The starting design was a 78-residue minibinder that lay against a bacterial arsenate reductase, mainly through its second and third helices.

Target sequence: MMVYGIKNCSTVKKALTWFDSHKIKYDFCDLKEDPIDEATLNAWFKKLPGHLTWDMLINKSSMTWRNLSEREKKLADKQESAIQLIIEKPTVMKRPLVAIDKKVVSLGFNEAIFKQLFKK

Starting binder sequence: QNPFRNMRAMRRLKRLIREVEGGSFSPKSLAALKDLYAAAEEAKARGEDPDETIDDFVSDIDGYGMSEDEKRAVRRLR

In silico complex, binder last:
């Protein structure tokens, strides 16, 4: 299981602490150290679970999003250009992102949702 | 996390803005804090956790051109 995020983010820390307390093993990818490649993002967008859509990966509540130009914000209108936006500005992506077998299973942290997803 | 029950960082941000208005932050840094508060209000209006918006900003604080004193004050919002 892979967890993608930014190590200093409180929401990411809450998710990792929750996994540790429930003895769930994971690997962590820090988006500031190891950017997600285009092939990985393409694979995610093609195989999202039924409750997730690709636009949900863009965190429009973030200051990164708010600080984008109008042209940069239009990149999020189509899947292909949204992938390029995430590559260029990783802090625009909703975090943490949890992937199992290279498929996205969750975005963000909610304890009730995690209990249901991980059968705890 | 209940975003409507625990808006601690959002309340702290409002207090910080009042405390620094009129002197201790640069005009650019104060404007960034006011814009952050507006973004948190918008998140709340969408049913999202406004404290998450503030945490995302604090996690990336080095990118906003603030002084070390300003950054120290902002980091206390967590």
């Amino acid at each position: 299981m892979m967890v993608y995020g930014i190590k200093n983010c409180s929401t990411v820390k809450k998710a990792l602490t929750w996994f540790d307390s429930h003895k769930i093993k994971y690997d962590f990818c820090d988006l500031k150290e190891d950017p997600i490649d285009e092939a990985t993002l393409n694979a995610w967008f093609k195989k999202l679970p039924g409750h997730l859509t690709w636009d949900m990966l863009i965190n429009k509540s973030s200051m990164t999003w708010r600080n984008l130009s109008e042209r940069e914000k239009k990149l999020a209108d189509k899947q292909e250009s949204a992938i390029q936006l995430i590559i260029e500005k990783p802090t625009v992506m909703k975090r943490p992102l949890v992937a199992i077998d290279k498929k996205v299973v969750s975005l963000g942290f909610n304890e009730a949702i995690f209990k249901q997803l991980f059968k705890k | 996390q209940n975003p409507f029950r625990n808006m601690r960082a959002m309340r702290r941000l409002k207090r910080l803005i009042r405390e620094v208005e009129g002197g201790s932050f640069s005009p650019k840094s104060l404007a960034a804090l006011k814009d952050l508060y507006a973004a948190a209000e918008e998140a709340k209006a969408r049913g999202e956790d406004p404290d998450e918006t503030i945490d995302d900003f604090v996690s990336d604080i080095d990118g906003y051109g603030m002084s070390e004193d300003e950054k120290r004050a902002v980091r206390r919002l967590r």

All structures and outcomes described here were computed from predicted models of the interface, and none was measured.

On binder helix 2, Asp35 and Glu42 formed salt bridges with target Arg66, while Ala39 rested against it. Binder Leu36 and Phe57 packed against target Met63, and binder Arg46, Glu48 and Thr53 hydrogen-bonded to target Ser61. Along helix 3, binder Glu52, Asp56 and Asp60 paired with target Lys94, Arg95 and Lys32, respectively, and binder Asp55 engaged target Cys9 and Ser10. Two binder loop residues, Tyr64 and Arg78, hydrogen-bonded to target Asn67 and Asn8. Every swap was made in the binder, and each mutant was compared with its parent, the best design at that point.

## Mutant 1: Thr53→Val

With Thr53→Val in helix 3, predicted affinity was much higher. The threonine had hydrogen-bonded to the backbone of target Ser61, whereas valine only grazed that residue, and binder Asp35 gained packing against target Met63. Valine keeps threonine's branched shape but replaces its hydroxyl with a methyl, so the site may prefer a nonpolar group, although the contacts do not explain so large a gain. This mutant became the parent.

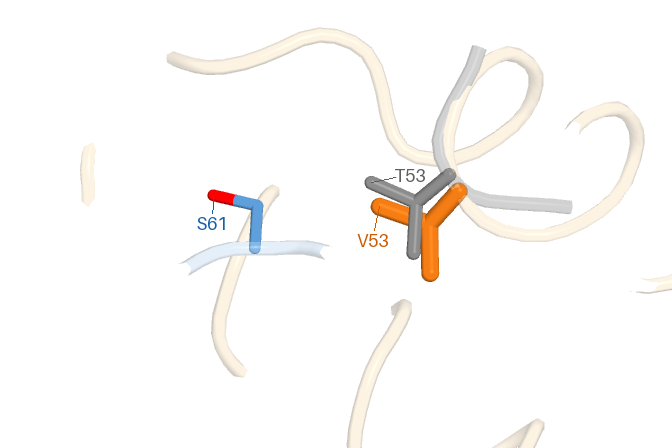
Thr53→Val beside target Ser61, with the old side chain in gray, the new one in orange and the target residue in blue. Each close-up shows one of several predicted models, with close polar atoms joined by dashes; a bond that most other predictions lack is treated as absent in the text.

## Mutant 2: Arg78→Leu

The Arg78→Leu mutant was predicted to bind more weakly. The C-terminal arginine had hydrogen-bonded to the backbone of target Asn8, despite lying near the like charge of target Lys13. Leucine made no lasting contact, and among several shifts elsewhere, binder Asp60 lost its salt bridge to target Lys32. These losses apparently outweighed any relief from repulsion, and Arg78 was retained.

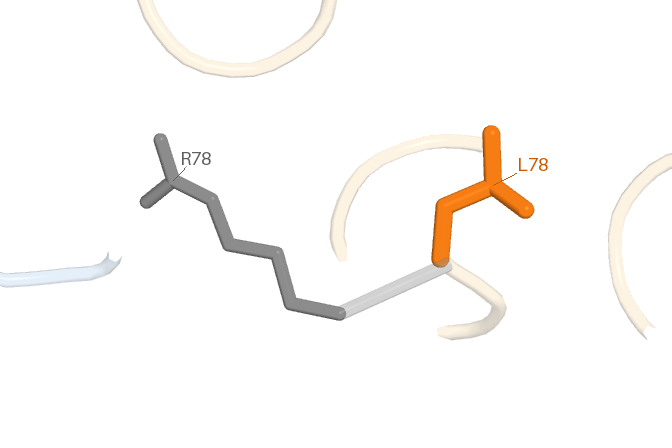
Arg78→Leu, with the old binder laid onto the new pose and no target residue near enough to draw.

## Mutant 3: Asp56→Gln

Asp56→Gln in helix 3 left predicted affinity about the same. The salt bridge to target Arg95 gave way to packing and a backbone hydrogen bond with that residue, plus a hydrogen bond to target Asn59. Binder Asp60 meanwhile switched from target Lys32 to Arg95, which may have compensated for the missing charge. The swap was not kept.

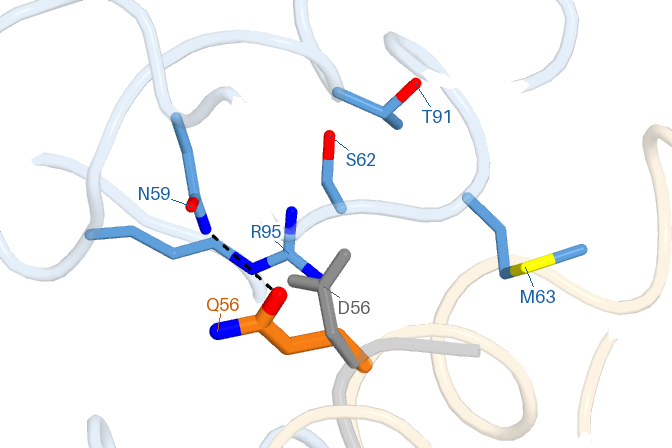
Asp56→Gln among target Asn59, Ser62, Met63, Thr91 and Arg95.

## Mutant 4: Ala38→Trp

Predicted affinity was lower after Ala38→Trp in helix 2. Both alanine and tryptophan merely brushed target Arg66, so the large ring added no substantial packing. The contacts offer no clear cause for the decline, and the parent was unchanged.

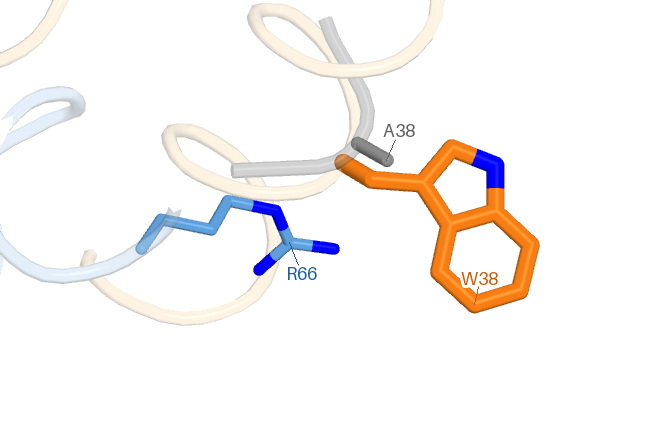
Ala38→Trp next to target Arg66.

## Mutant 5: Asp60→Asn

Asp60→Asn in helix 3 gave a binder predicted to bind more weakly. Aspartate had packed against target Lys32 and formed a salt bridge with it; asparagine made a hydrogen bond there and leaned on target Thr91. Binder Asp35 also lost its packing against target Met63. Because the two side chains are nearly the same size, loss of the negative charge is the likeliest cause. Asp60 stayed.

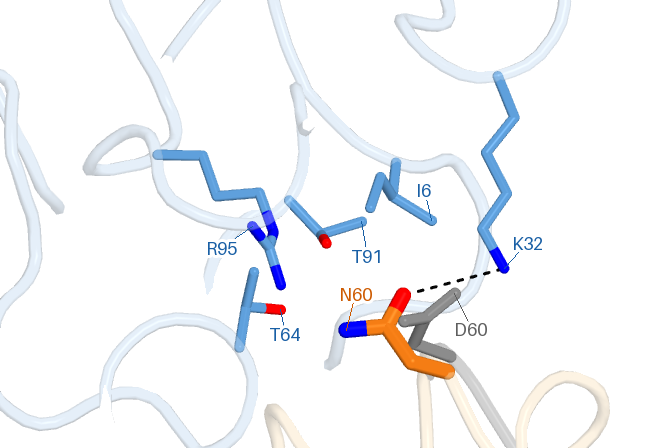
Asp60→Asn with target Ile6, Lys32, Thr64, Thr91 and Arg95.

## Mutant 6: Ala39→Asp

Predicted affinity was far lower for Ala39→Asp in helix 2. Alanine had sat against target Arg66, but the mutant could not be placed reliably on the target, so its contacts are unknown. An acid near an arginine might seem favorable, yet this closely packed spot may lack room for a carboxylate and the water it needs. The parent kept Ala39.

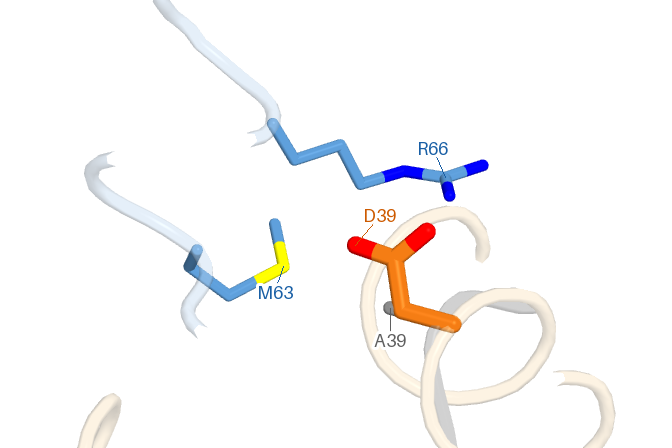
Ala39→Asp near target Met63 and Arg66, with the mutant laid onto the parent's pose.

## Mutant 7: Gly63→Asp

The Gly63→Asp mutant was predicted to bind more tightly. Glycine, at the end of helix 3, had no persistent contact, whereas aspartate formed a salt bridge with target Lys32. Binder Asp60 moved from that lysine to target Arg95, and binder Asp35 lost its packing against target Arg66. The added acid probably helped by letting this end of the helix engage both Lys32 and Arg95 of the target. This mutant, carrying Thr53→Val/Gly63→Asp, became the parent.

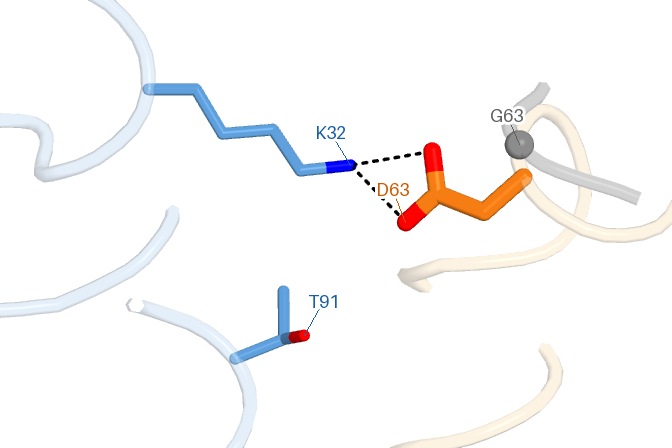
Gly63→Asp beside target Lys32 and Thr91.

## Mutant 8: Ala43→Tyr

Ala43→Tyr in helix 2 made predicted affinity much lower. Tyrosine packed against target Ser61, which alanine had only skimmed, but binder Glu48 lost its hydrogen bond to that serine. The salt bridge from binder Glu52 to target Lys94 also disappeared, as did the backbone hydrogen bond from binder Asp56 to target Arg95. The bulky ring seems to have disturbed the wider fit, and the swap was dropped.

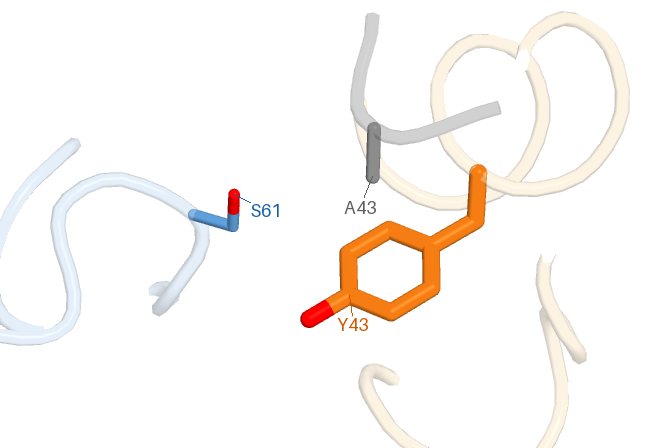
Ala43→Tyr next to target Ser61.

## Mutant 9: Arg78→Lys

The C-terminal swap Arg78→Lys made little difference to predicted affinity. Lysine preserved the hydrogen bond to the backbone of target Asn8 and avoided the close approach to target Lys13, but lost arginine's bond to target Ser10. Binder Asp55 also lost its bond to that serine's backbone. Taken with the leucine mutant, this suggests that a long hydrogen-bond donor suits the position. Arg78 remained in the parent.

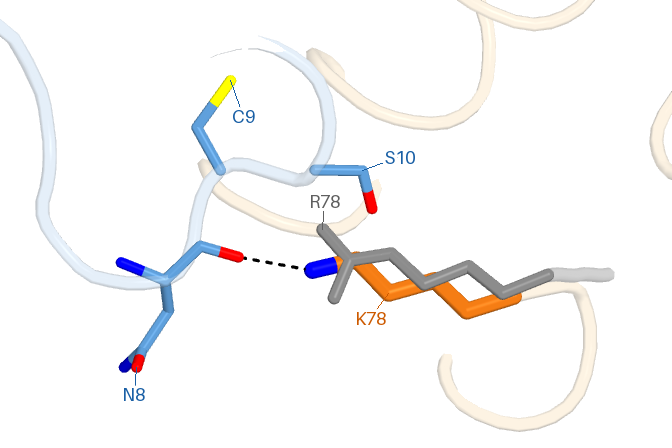
Arg78→Lys with target Asn8, Cys9 and Ser10.

## Mutant 10: Tyr64→Gln

With Tyr64→Gln, in the loop after helix 3, the binder was predicted to bind much more weakly. The parent's tyrosine lightly touched target Met63, Thr64 and Asn67, and glutamine held on to none of them. Binder Glu52 lost its salt bridge to target Lys94, and binder Asp56 lost packing and a backbone hydrogen bond with target Arg95, although binder Asp35 and Asp60 regained earlier contacts. The ring may have helped to seat the binder, and it was retained.

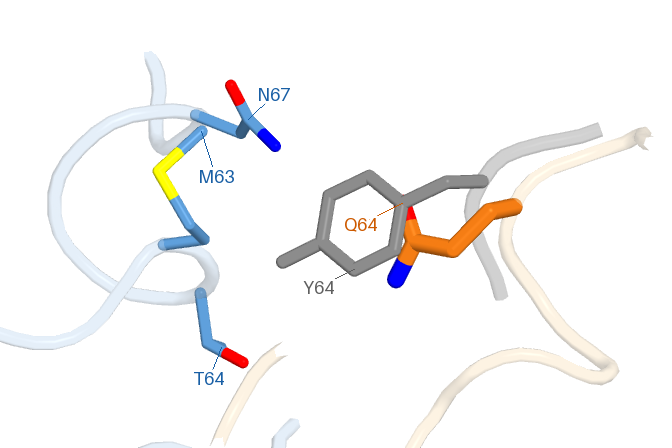
Tyr64→Gln near target Met63, Thr64 and Asn67.

## Mutant 11: Ser59→Trp

Ser59→Trp in helix 3 led to far lower predicted affinity. Serine had nestled against target Cys9 and hydrogen-bonded to the backbone of target Asn8. No trustworthy arrangement of the complex emerged with tryptophan, plausibly because an indole cannot fit where the helix runs so close to this target loop. The swap was discarded.

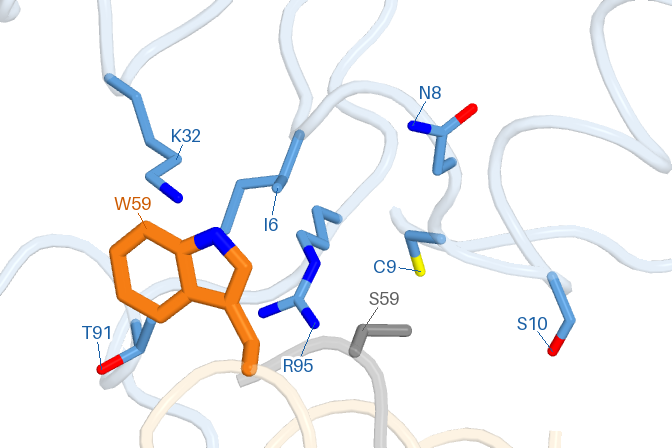
Ser59→Trp among target Ile6, Asn8, Cys9, Ser10, Lys32, Thr91 and Arg95.

## Mutant 12: Tyr64→His

The loop mutant Tyr64→His was predicted to bind much more weakly. Histidine did not maintain tyrosine's light contacts with target Met63, Thr64 and Asn67. Target Arg95 lost a backbone hydrogen bond with binder Asp56 and its salt bridge with binder Asp60, which returned to target Lys32. A smaller, more polar ring was apparently no substitute for a six-membered one, and the parent stood.

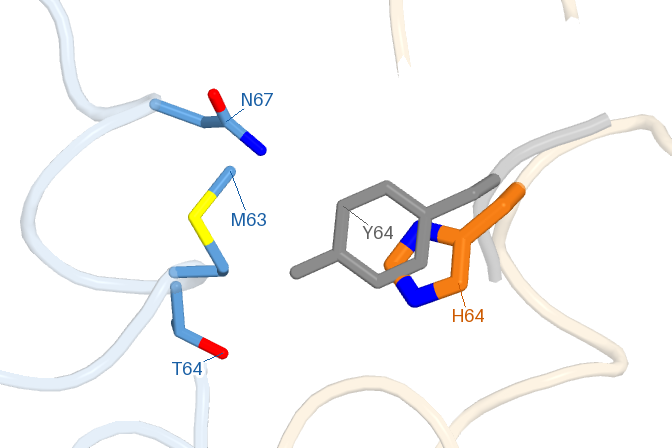
Tyr64→His near target Met63, Thr64 and Asn67.

## Mutant 13: Ser59→Ala

Predicted affinity was essentially unchanged by Ser59→Ala. Alanine gave up the hydrogen bond to the backbone of target Asn8 but still packed against target Cys9. Alongside the tryptophan result, this implies that small size matters more than the hydroxyl at this point on helix 3. Ser59 was kept.

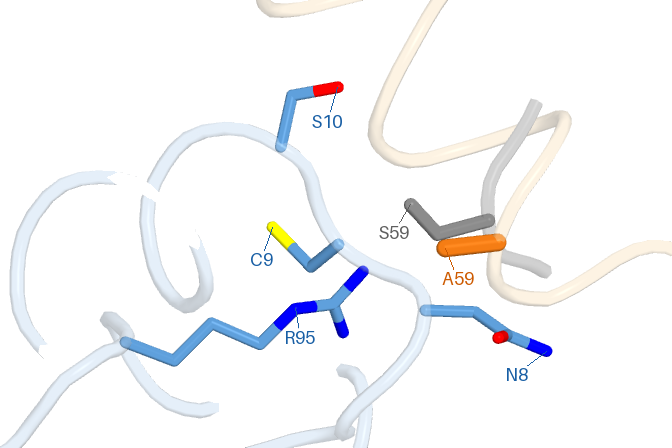
Ser59→Ala with target Asn8, Cys9, Ser10 and Arg95.

## Mutant 14: Ala38→Glu

The Ala38→Glu mutant was predicted to bind about as tightly as the parent. Glutamate turned a glancing contact with target Arg66 into a salt bridge. That arginine already had acidic partners in binder Asp35 and Glu42, so a third on helix 2 may have had little to add. The swap was not carried forward.

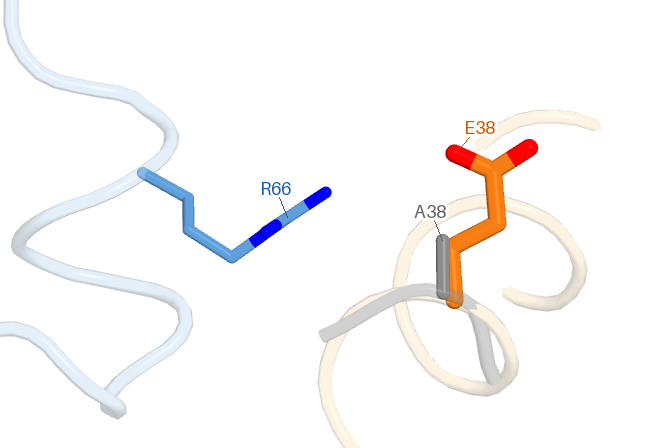
Ala38→Glu next to target Arg66.

## Mutant 15: Ala9→Tyr

Ala9→Tyr in helix 1 had no clear effect on predicted affinity. Alanine had made no stable contact, and tyrosine just reached target Ser10. Binder Asp35 regained packing against target Arg66, and binder Arg78 no longer lay close to target Lys13. The new contact was probably too marginal to matter, and the parent kept Ala9.

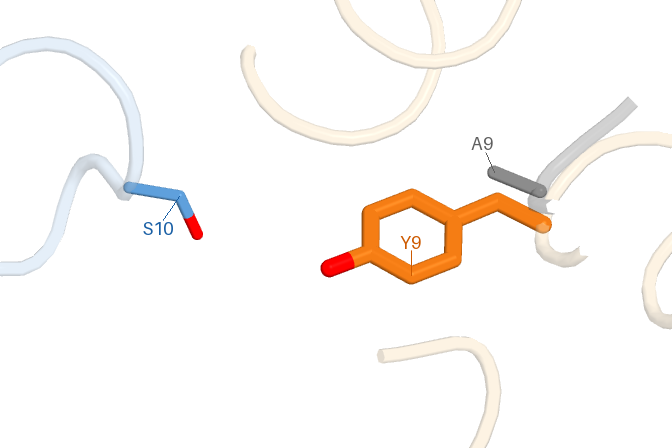
Ala9→Tyr near target Ser10.

## Mutant 16: Tyr64→Phe

Predicted affinity was higher with the loop swap Tyr64→Phe. Where tyrosine had only brushed target Met63, Thr64 and Asn67, phenylalanine packed against all three. Removing the hydroxyl presumably let the ring settle closer, and a preference for a large hydrophobic ring would also account for the glutamine and histidine results. The swap joined Val53 and Asp63 in the new parent.

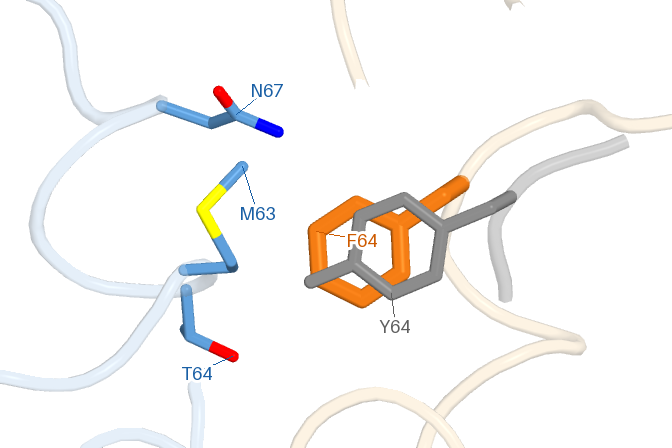
Tyr64→Phe near target Met63, Thr64 and Asn67.

## Mutant 17: Gly22→Ser

After Gly22→Ser, predicted affinity stayed about level. Neither residue made a sustained contact with the target from this binder loop, consistent with a position outside the interface. The swap was not adopted.

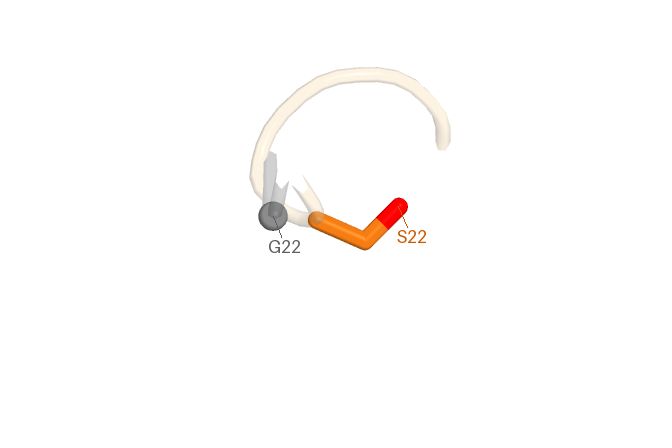
Gly22→Ser, with no target residue near enough to draw.

## Mutant 18: Asp60→Asn

Asp60→Asn, now made in a parent containing Asp63 and Phe64, again gave lower predicted affinity. This time the salt bridge it removed was to target Arg95, which also lost its backbone hydrogen bond with binder Asp56. Asparagine kept the packing against target Thr91 and hydrogen-bonded to target Lys32. The charge thus appeared to matter with either basic partner, and Asp60 was retained.

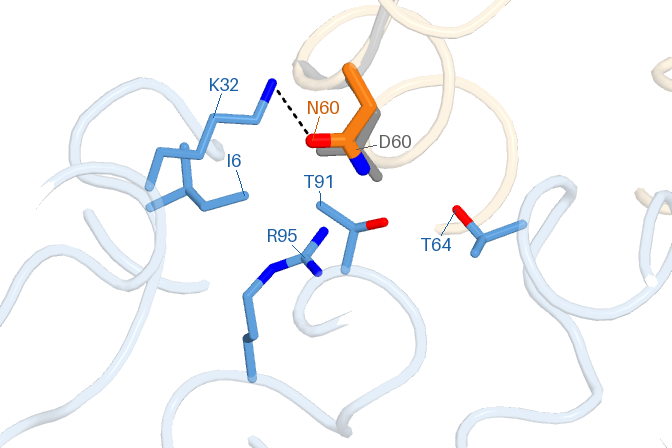
Asp60→Asn among target Ile6, Lys32, Thr64, Thr91 and Arg95.

## Mutant 19: Asp35→Leu

The helix 2 mutant Asp35→Leu was predicted to bind more weakly. Aspartate had combined packing against target Met63 with a salt bridge to target Arg66. Leucine lay against both residues but could not pair with the charge, and the extra nonpolar contact seemingly failed to repay that loss. The parent kept Asp35.

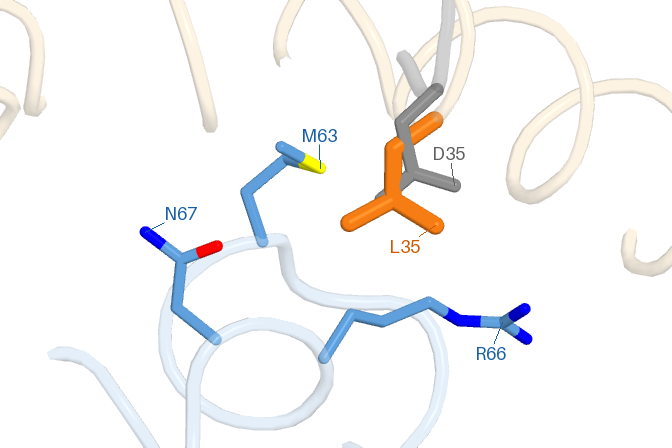
Asp35→Leu with target Met63, Arg66 and Asn67.

## The best design and the target's preferences

The best design was Thr53→Val/Gly63→Asp/Tyr64→Phe. Its interface was modelled with confidence, and its predicted affinity was much higher than that of the starting design.

Final binder sequence: QNPFRNMRAMRRLKRLIREVEGGSFSPKSLAALKDLYAAAEEAKARGEDPDEVIDDFVSDIDDFGMSEDEKRAVRRLR

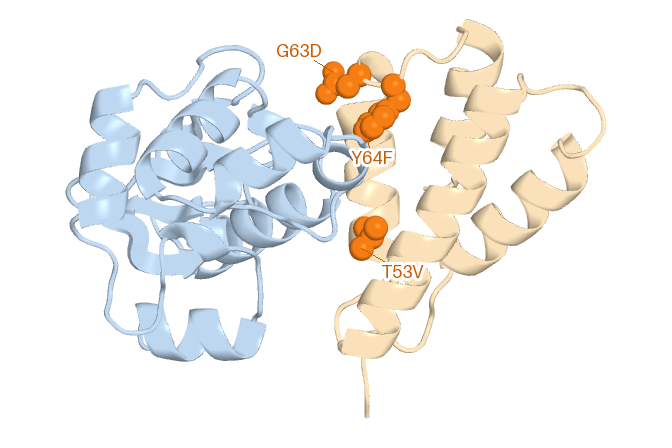
The whole final complex, with the target in pale blue, the binder in pale orange and the side chains that differ from the start as orange spheres.

The predictions favor a binder that meets this target's basic residues with acids: binder Asp35 and Glu42 at target Arg66, binder Asp56 and Asp60 at target Arg95, and binder Asp63 at target Lys32. Around target Met63 they favor hydrophobic packing, supplied by binder Leu36, Phe57 and Phe64, and they prefer valine to threonine at binder position 53. Hydrogen bonds complete the modelled interface, from binder Arg46 and Glu48 to target Ser61, binder Asp55 to target Ser10, and arginine or lysine at binder position 78 to target Asn8. The roles of binder positions 36, 42, 46, 48, 55 and 57 rest on contacts alone, since none was varied.

On the binder, the predictions also favor small side chains at positions 39, 43 and 59, where the helices approach the target. They disfavor removing the charge at 35 or 60, although 56 tolerated glutamine, and they disfavor smaller polar residues at 64, tryptophan at 38 and leucine at 78. Added acid needs careful placement: predicted affinity was higher with one at binder position 63, about the same with one at 38, and far lower with one at 39.